Design review of an antibody Fv against a Bacteroidota histidine kinase domain protein

The target is a Bacteroidota signal transduction histidine kinase internal region domain-containing protein, or possibly one domain of it: MAGELKFAETYVRLQQTRFERGLLVNFLVPEEYYHRKIAPVTLQNMIENAIKHNIIDEESPLEIDIYSEDDYIVVRNNLQKKNFVETSNRQGLNNLQSLYHYLSDRAVEIEENKNYFMVKIPLL

The starting binder is an antibody Fv: VH: EVKLQESGAELVKPGASVKLSCKASGYNIEDYFMDWVKQRPGQGLEWIGNILPYFDLTNYNEKFKNKATLTVDTSSSTAYMQLSSLTSDDSAVYYCARMIIILYFGDDNQEAFWGQGTSVTVSS VL: DIVMTQSQKFMSTSVGDRVSITCKASQNINDQLSWYQQKPGKSPKPLIYWADNRHTGVPDRFTGSRSGTDFTLTISNVQSEDLADYFCEQLYGKTATFGAGTKLELK

Backbone model:
């Protein structure tokens, strides 16, 4: 977990040189979770998914929260969907779901409503 | 270039065991699932199981749990399947395959690769 | 286990036709389905992954689609080299399963 968080933070810093204050990412995982495991690059992939599918604007920033809940790591963003975004680009979520069916007895959970998109990834 | 090279045809007696090999080149065998598939003459495909060395993870179809044993030697980049207590029902072509599920999702292309198949004939 | 049903074992066609091969899942599998082509004496050739994505080098006359638990492989402008067996596979569960196959034949 600690290595994945550091890798994700580095990725976010690179993206923030591009999007400046239009991209806000909050890393809210307590240190007690740093010894837990997730598949490699999982956090970066979920952050990239959020960036790819949402409008990023300094007047209406994309906010991504990364936190822990009930033995899950949660990646949640506010919804600012790009107009006419194709739903066929779901390869990352499909891969994540299939992969975690092998890695854990708990499934990846995905929730979308009017306010946010959320992915819950079971800790390994 | 990714290649999966399977071992040669096997003619074996009932009750014996056989160990099939699948040598992978062009990628790191440790980081990908290797799947094994059975095909009897003129019939469809049956999934036997898979192995992911990165997590020491092996999954079996319940039908093959007492028939097949999957291993990987990462130093030689070779996956193995041992079939035990052979009967005529085990006469088939056996494929190794690298399926599309990946650990390091971020590649624009998910690709599957299949070996050429190994024919096993069990005769009395 | 998740059962993948290909209800038509055989389909007859002519070169230039449009054909649709179907595969039905026994439960929801999201988009987690692949299509393969297999010719006699050959290993399966990957065509489609995640329901509607073509593998590298697969002609664009091959398209995949989904409606709920019903999945379809459509071959437009059928060529003689497309005459083969076609299988679906689900990648949703811990046990992968294949359809029984559909053989595409020339009329």
């Amino acid at each position: 977990m600690a290595g994945e968080l550091k890798f994700a933070e580095t990725y976010v810093r690179l993206q923030q040189t591009r999007f400046e204050r239009g991209l806000l990412v909050n890393f809210l995982v307590p240190e007690e979770y740093y010894h837990r495991k997730i598949a490699p690059v999982t956090l970066q992939n979920m952050i990239e998914n959020a960036i790819k599918h949402n409008i990023i604007d300094e007047e209406s920033p994309l906010e991504i929260d990364i936190y822990s809940e009930d033995d899950y790591i949660v990646v949640r963003n506010n919804l600012q969907k790009k107009n006419f975004v194709e739903t066929s680009n779901r390869q990352g979520l499909n891969n994540l779901q299939s992969l975690y069916h092998y890695l854990s007895d708990r499934a990846v959970e995905i929730e979308e409503n009017k306010n946010y998109f959320m992915v819950k990834i079971p800790l390994l | 270039e990714v290649k999966l090279q399977e071992s040669g045809a096997e003619l074996v007696k009932p009750g014996a065991s056989v160990k099939l090999s699948c040598k992978a080149s062009g990628y790191n065998i440790e980081d990908y699932f290797m799947d094994w598939v059975k095909q009897r003459p003129g019939q469809g495909l049956e999934w036997i199981g898979n192995i992911l060395p990165y997590f020491d993870l092996t999954n079996y179809n319940e039908k093959f749990k007492n028939k097949a044993t999957l291993t990987v030697d990462t130093s030689s980049s070779t996956a193995y399947m041992q079939l035990s207590s052979l009967t005529s029902d085990d006469s088939a072509v056996y494929y190794c395959a690298r399926m599309i599920i990946i650990l390091y999702f971020g590649d624009d292309n998910q690709e599957a690769f299949w070996g050429q198949g190994t024919s096993v004939t069990v005769s009395s | 286990d998740i059962v993948m049903t290909q209800s038509q074992k055989f389909m007859s066609t002519s070169v230039g036709d449009r054909v649709s091969i179907t595969c039905k899942a026994s439960q929801n599998i999201n988009d987690q389905l692949s299509w393969y082509q297999q010719k006699p004496g050959k290993s399966p050739k990957p065509l489609i992954y995640w329901a509607d994505n073509r593998h590298t080098g697969v002609p664009d006359r091959f398209t995949g689609s989904r409606s709920g638990t019903d999945f379809t492989l459509t071959i437009s402008n059928v060529q003689s080299e497309d005459l083969a067996d076609y299988f679906c596979e689900q990648l949703y569960g811990k046990t992968a399963t294949f359809g029984a196959g559909t053989k595409l034949e020339l009329k």

Numbering runs sequentially along each chain and follows no antibody scheme. Binder residues are marked heavy or light, and all others belong to the target. The structures, and every verdict on whether a mutation strengthens, weakens or preserves binding, are computed rather than measured.

The site is largely a helical stretch from Gln91 to Leu103, flanked by Asn45 and loop residues including Pro40, Val41, Asp105 and Leu124. In the starting model, the heavy chain covers a hydrophobic patch of Pro40, Val41, Leu99, Tyr102, Leu103 and Leu124, and its CDR-H3 also reaches Asn45 and Asn95. The light chain meets mostly polar residues, including Gln91, Asn94, Ser98 and His101. This design is the first lead.

Round 1 tries light G93S in CDR-L3, where the glycine only grazes His101 and Tyr102. The predicted effect on binding is a probable wash. Serine grazes the same residues, while light Gln32 loses a hydrogen bond to Gln97. A small side chain seems to fit without adding anything, and the starting design remains the current lead.

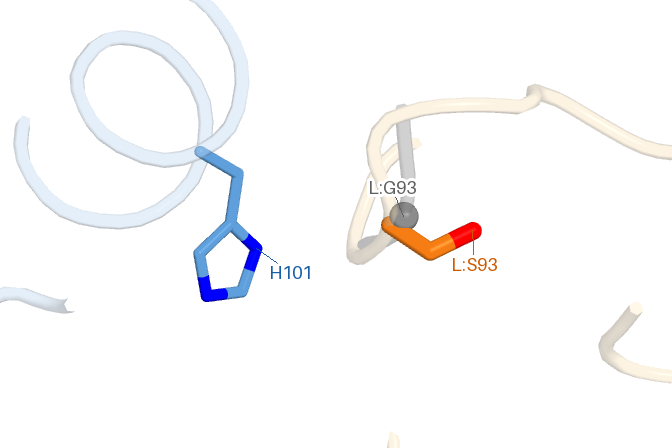
Light G93S is shown near target His101, with the old side chain in gray, the new one in orange and the target in blue. Throughout, dashed lines are the polar contacts of just the one model drawn; the text follows the consensus of the predictions, so the two can differ.

Round 2 tries heavy G106D, at a CDR-H3 glycine with no lasting contact with the target. Modelled in the complex, the variant is seemingly a stronger binder. The aspartate makes no lasting contact either, so contacts do not explain the gain, though replacing a flexible glycine may steady the loop. The mutation is carried forward.

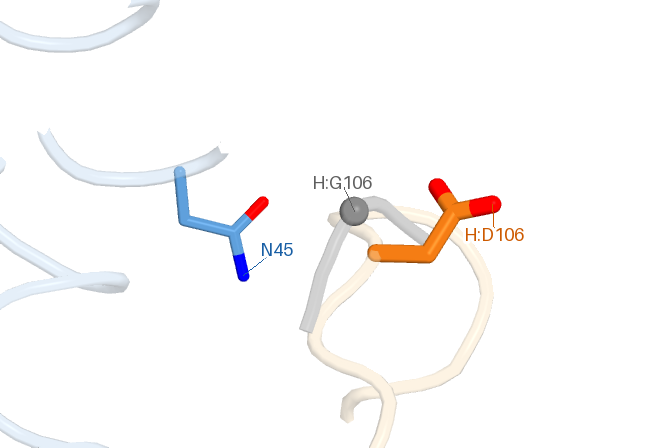
Heavy G106D is shown with target Asn45.

Round 3 pairs heavy I101T with heavy L103P in CDR-H3. Heavy Ile101 lies against Ser98, Leu99 and Tyr102, and heavy Leu103 against Pro40 and Leu99. Against the current lead, the pair likely loses on predicted binding, by a wide margin. The variant cannot be placed reliably on the target, so its contacts are unknown. Threonine offers less hydrophobic surface and proline constrains the backbone, and either or both could be responsible. Neither is kept.

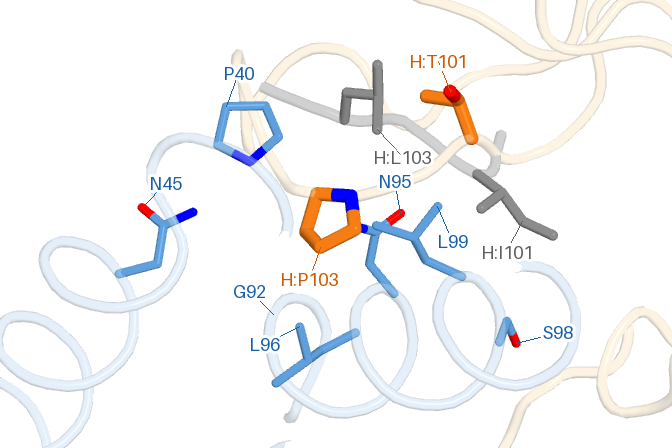
Heavy I101T and L103P are laid onto the earlier design's pose, with target Pro40, Asn45, Gly92, Asn95, Leu96, Ser98 and Leu99.

Round 4 combines heavy N59L and light G93D. Heavy Asn59, in CDR-H2, rests against Tyr102, while light Gly93 brushes His101 and Tyr102. Should the binder carry both, its affinity is expected to fall sharply. The new residues make much the same contacts as the old, which leaves the loss unexplained. Removing a polar amide or adding a charge beside Tyr102 may be costly, but the two effects cannot be separated. The pair is dropped.

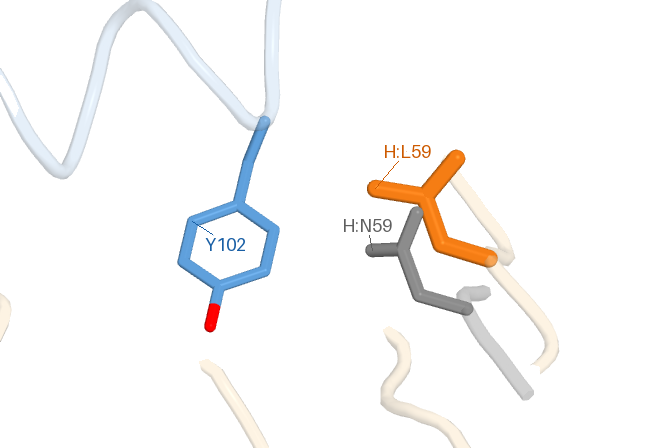
Heavy N59L is shown beside target Tyr102.

Round 5 tries light W50L in CDR-L2, where the tryptophan spans Gln91, Asn94, Asn95 and Ser98. The variant is predicted to bind the target far worse. No dependable bound arrangement emerges for it. A broad, flat ring can cover neighbouring turns of a helix, and the smaller, branched leucine probably cannot. The tryptophan stays.

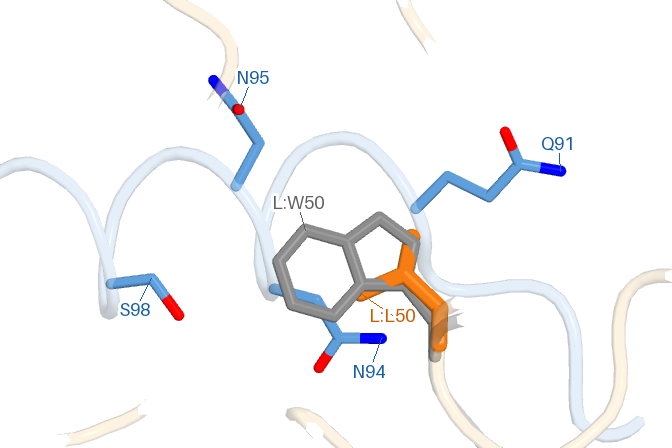
Light W50L is laid onto the earlier design's pose, with target Gln91, Asn94, Asn95 and Ser98.

Round 6 tries light K94T, at a CDR-L3 lysine that forms a salt bridge with Asp105. If we introduce it, we can expect looser binding. Threonine settles against His101 and Tyr102 but has no charge to offer Asp105, and heavy Leu103 loses touch with Leu99. The new packing apparently does not make up for the charge pair, and the lysine is retained.

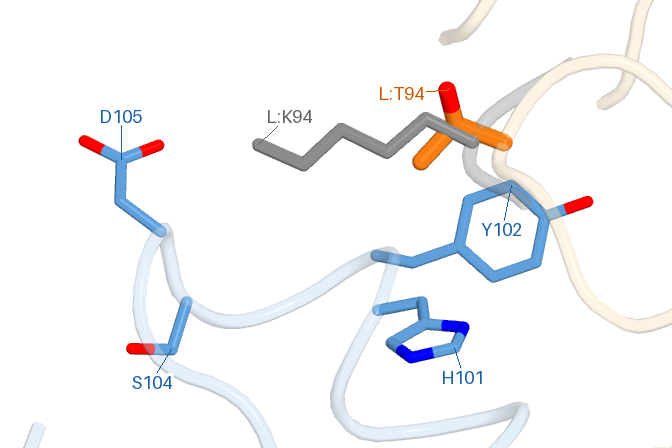
Light K94T is shown with target His101, Tyr102, Ser104 and Asp105.

Round 7 tries heavy N50Q in CDR-H2, where the asparagine sits against Tyr102. The computed verdict is a probable impairment, and a large one. Glutamine still meets Tyr102, but heavy Leu57 and heavy Asn59 no longer do, and light Gln32 loses its hydrogen bond to Gln97. Since the amide is preserved, the extra methylene is the likely problem, unsettling a close fit around the tyrosine. The current lead is unchanged.

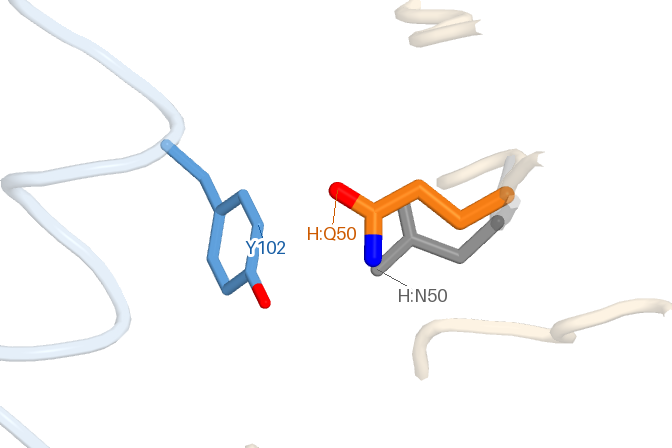
Heavy N50Q is shown beside target Tyr102.

Round 8 combines heavy L57V and heavy I102L. Heavy Leu57, in CDR-H2, leans on target Tyr102, and heavy Ile102, in CDR-H3, hydrogen-bonds to Asn95 through its backbone. In the modelled complex, the variant appears to be a stronger binder. The valine only skims Tyr102 and Leu103, and the leucine keeps the backbone bond.

Elsewhere, heavy Phe55 gains contact with Lys37 and Ala39, and heavy Asn59 gains a hydrogen bond to the backbone of Tyr102. Heavy Leu103 gives up its packing against Leu99, as do light Tyr49 and light Asn53 against Gln91. CDR-H2 may be seating itself better, though neither mutation can be credited alone. Both are carried forward.

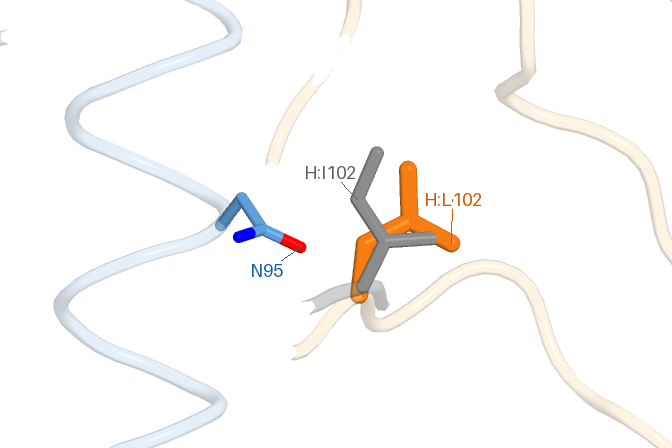
Heavy I102L is shown with target Asn95.

Round 9 tries light N53S in CDR-L2, where the asparagine hydrogen-bonds to Gln91. Against the current lead, it likely ties on predicted binding. Serine also bonds to Gln91, which suggests that either small polar side chain can serve. The mutation is not taken up.

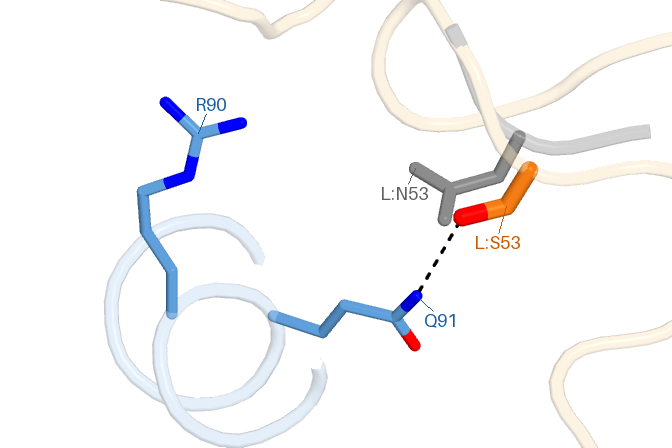
Light N53S is shown with target Arg90 and Gln91.

Round 10 tries heavy F33R in CDR-H1, where the phenylalanine presses against Leu99 and Tyr102. Should the binder carry it, its affinity is predicted to fall steeply. Arginine keeps Tyr102 but loses Leu99. Heavy Asn50 gains a hydrogen bond to Tyr102, and heavy Leu52 and heavy Val57 now lie against that tyrosine. Meanwhile heavy Trp47 loses contact with it, heavy Asn59 loses the bond to its backbone, and heavy Phe55 leaves Lys37. A charged, flexible side chain probably fills this hydrophobic space less well than the ring. The mutation is discarded.

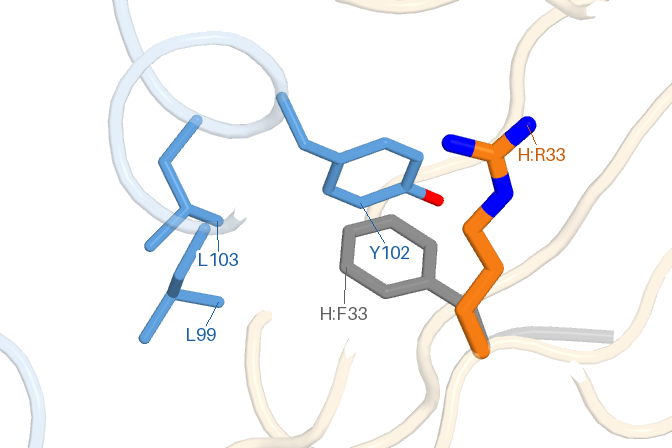
Heavy F33R is shown with target Leu99, Tyr102 and Leu103.

Round 11 pairs heavy F33L with heavy Q110R. Heavy Phe33 contacts Leu99 and Tyr102 as before, while heavy Gln110, in CDR-H3, is only marginally in touch with Gln91 and Asn95. By prediction, the variant binds the target far worse. The arginine lies against Asn95 and hydrogen-bonds to it, but the leucine reaches only Tyr102, and the surrounding contacts shift just as in round 10. That repetition suggests the ring's size and shape matter beyond hydrophobicity, although heavy Q110R may share the blame. Neither is kept.

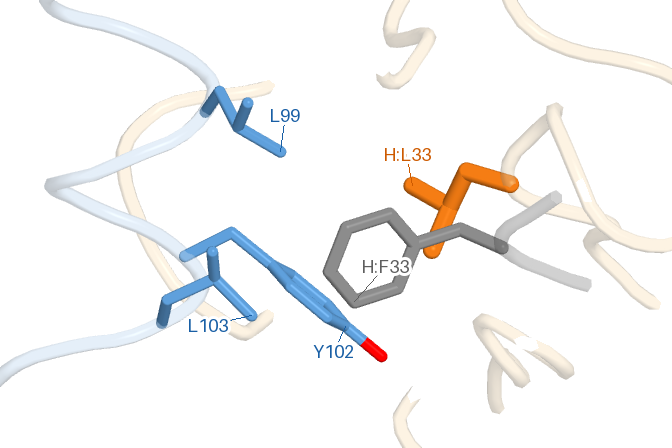
Heavy F33L is shown with target Leu99, Tyr102 and Leu103.

Round 12 tries heavy N109Y, at a CDR-H3 asparagine that has no consistent contact with the target. If we introduce it, we can expect tighter binding. The tyrosine has no consistent contact either. Light Asn30 and light Asp31 move against Asn94, the latter adding a hydrogen bond while losing its salt bridge with Arg90. Light Gln32 loses its bond to the Asn94 backbone, and heavy Ile101 comes away from Ser98. These trades do not clearly explain the gain, which may come indirectly from loop shape. The mutation is carried forward.

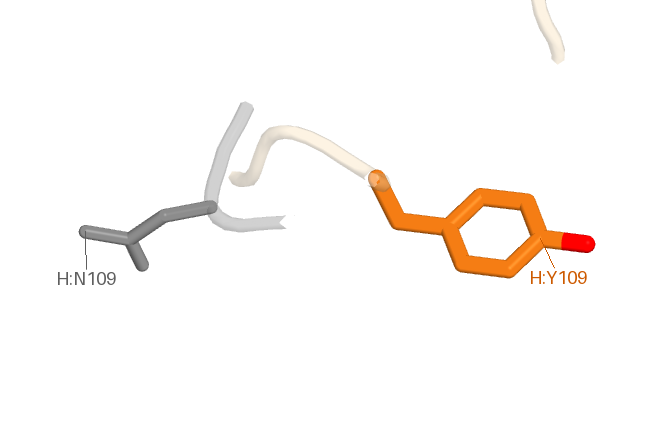
Heavy N109Y is shown with the old binder laid onto the new pose and no target residue close enough to draw.

Round 13 combines heavy F105G and light D31L. Heavy Phe105, in CDR-H3, covers Gln91, Gly92 and Asn95, and light Asp31, in CDR-L1, touches and hydrogen-bonds to Asn94. The predicted effect on binding is a probable impairment. The glycine only grazes Asn45, and the leucine only grazes Asn94. Light Asn30 gains a hydrogen bond to Asn94, light Trp50 gains contact with Asn95, and the backbone bond of light Leu91 moves from Tyr102 to Ser98, while heavy Phe33 loses Leu99. The missing ring, the missing polar bond or both could account for the decline. The pair is dropped.

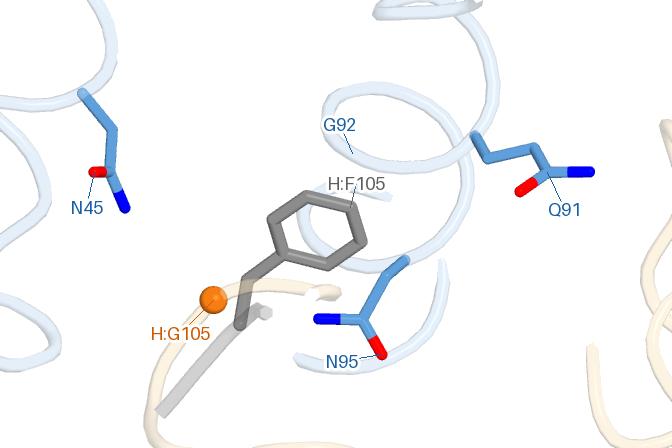
Heavy F105G is shown with target Asn45, Gln91, Gly92 and Asn95.

Round 14 combines heavy F55M and light A96Q. Heavy Phe55, in CDR-H2, nestles among Lys37, Ala39, Leu103 and Leu124, while light Ala96, in CDR-L3, just reaches Tyr102. Modelled with the target, the variant is seemingly a much weaker binder. Its placement is too uncertain to read contacts from. Methionine may fill the ring's space poorly, or glutamine may crowd Tyr102. The current lead stands.

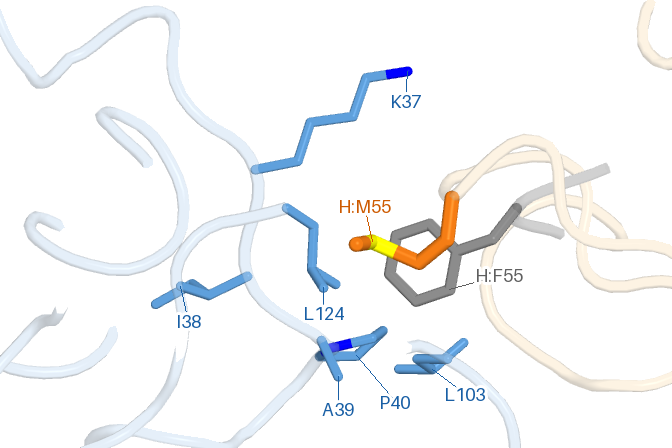
Heavy F55M is shown with target Lys37, Ile38, Ala39, Pro40, Leu103 and Leu124.

Round 15 combines heavy L52D and light L91S. Heavy Leu52, in CDR-H2, lightly touches target Leu103, and light Leu91, in CDR-L3, hydrogen-bonds through its backbone to Tyr102. Against the current lead, the pair likely loses heavily on predicted binding. No trustworthy complex results. A charge beside the hydrophobic patch could be costly, as could losing a leucine that may support CDR-L3. Neither is kept.

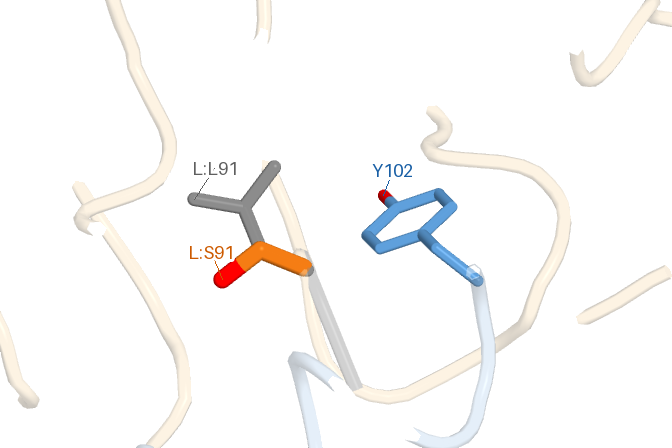
Light L91S is shown beside target Tyr102.

Round 16 tries light G93S again, now that the glycine's backbone hydrogen-bonds to Tyr102. Should the binder carry it, its affinity is expected to hold steady. Serine keeps that bond, while heavy Phe33 loses contact with Leu99. A backbone bond needs no particular side chain, which probably explains the tolerance. The tie also suggests that losing Leu99 is not the whole story in rounds 10 and 11. The glycine stays.

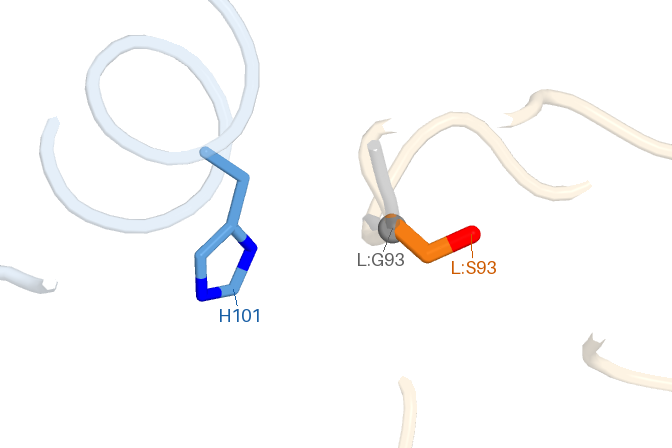
Light G93S is shown near target His101.

The best design overall is the lead from round 12, which carries heavy L57V, I102L, G106D and N109Y with an unchanged light chain. It is predicted to bind far better than the start, and its interface is modelled with confidence.

Its sequence is: VH: EVKLQESGAELVKPGASVKLSCKASGYNIEDYFMDWVKQRPGQGLEWIGNILPYFDVTNYNEKFKNKATLTVDTSSSTAYMQLSSLTSDDSAVYYCARMIILLYFDDDYQEAFWGQGTSVTVSS VL: DIVMTQSQKFMSTSVGDRVSITCKASQNINDQLSWYQQKPGKSPKPLIYWADNRHTGVPDRFTGSRSGTDFTLTISNVQSEDLADYFCEQLYGKTATFGAGTKLELK

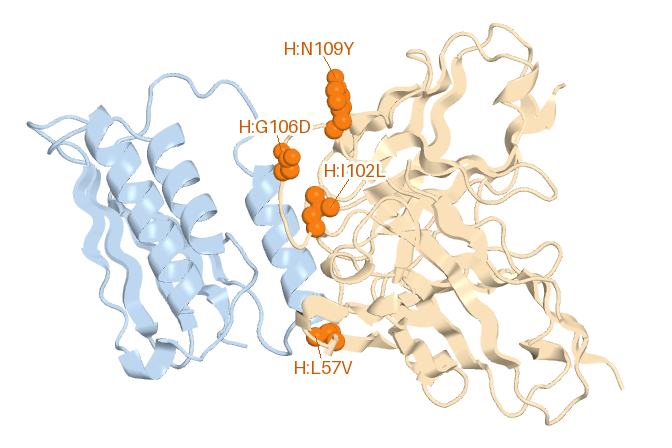
The whole final complex is shown with the target in pale blue, the binder in pale orange and the side chains that differ from the start as orange spheres.

The predictions favor a binder that closely surrounds target Tyr102. Heavy Phe33, Trp47, Asn50, Asn59 and Ile101 supply side chains there, and light Leu91 and Gly93 supply backbone hydrogen bonds. Single mutations support an aromatic ring at heavy 33, the shorter amide at heavy 50, a broad ring at light 50 beside Gln91, and a positive charge at light 94 facing Asp105. Paired mutations argue less firmly for keeping phenylalanines at heavy 55 and 105, aliphatic side chains at heavy 101 and 103, and hydrogen-bonding ones at heavy 59 and light 31.

Serine is tolerated at light 53 and 93 without benefit. The predicted gains come from a conservative pair of aliphatic swaps at heavy 57 and 102, and from aspartate at heavy 106 and tyrosine at heavy 109, neither of which steadily touches the target. The predictions therefore favor tuning such peripheral positions, and they disfavor shrinking the contacting aromatics, breaking the salt bridge to Asp105, or bringing extra length or new charge into the close fit around Tyr102.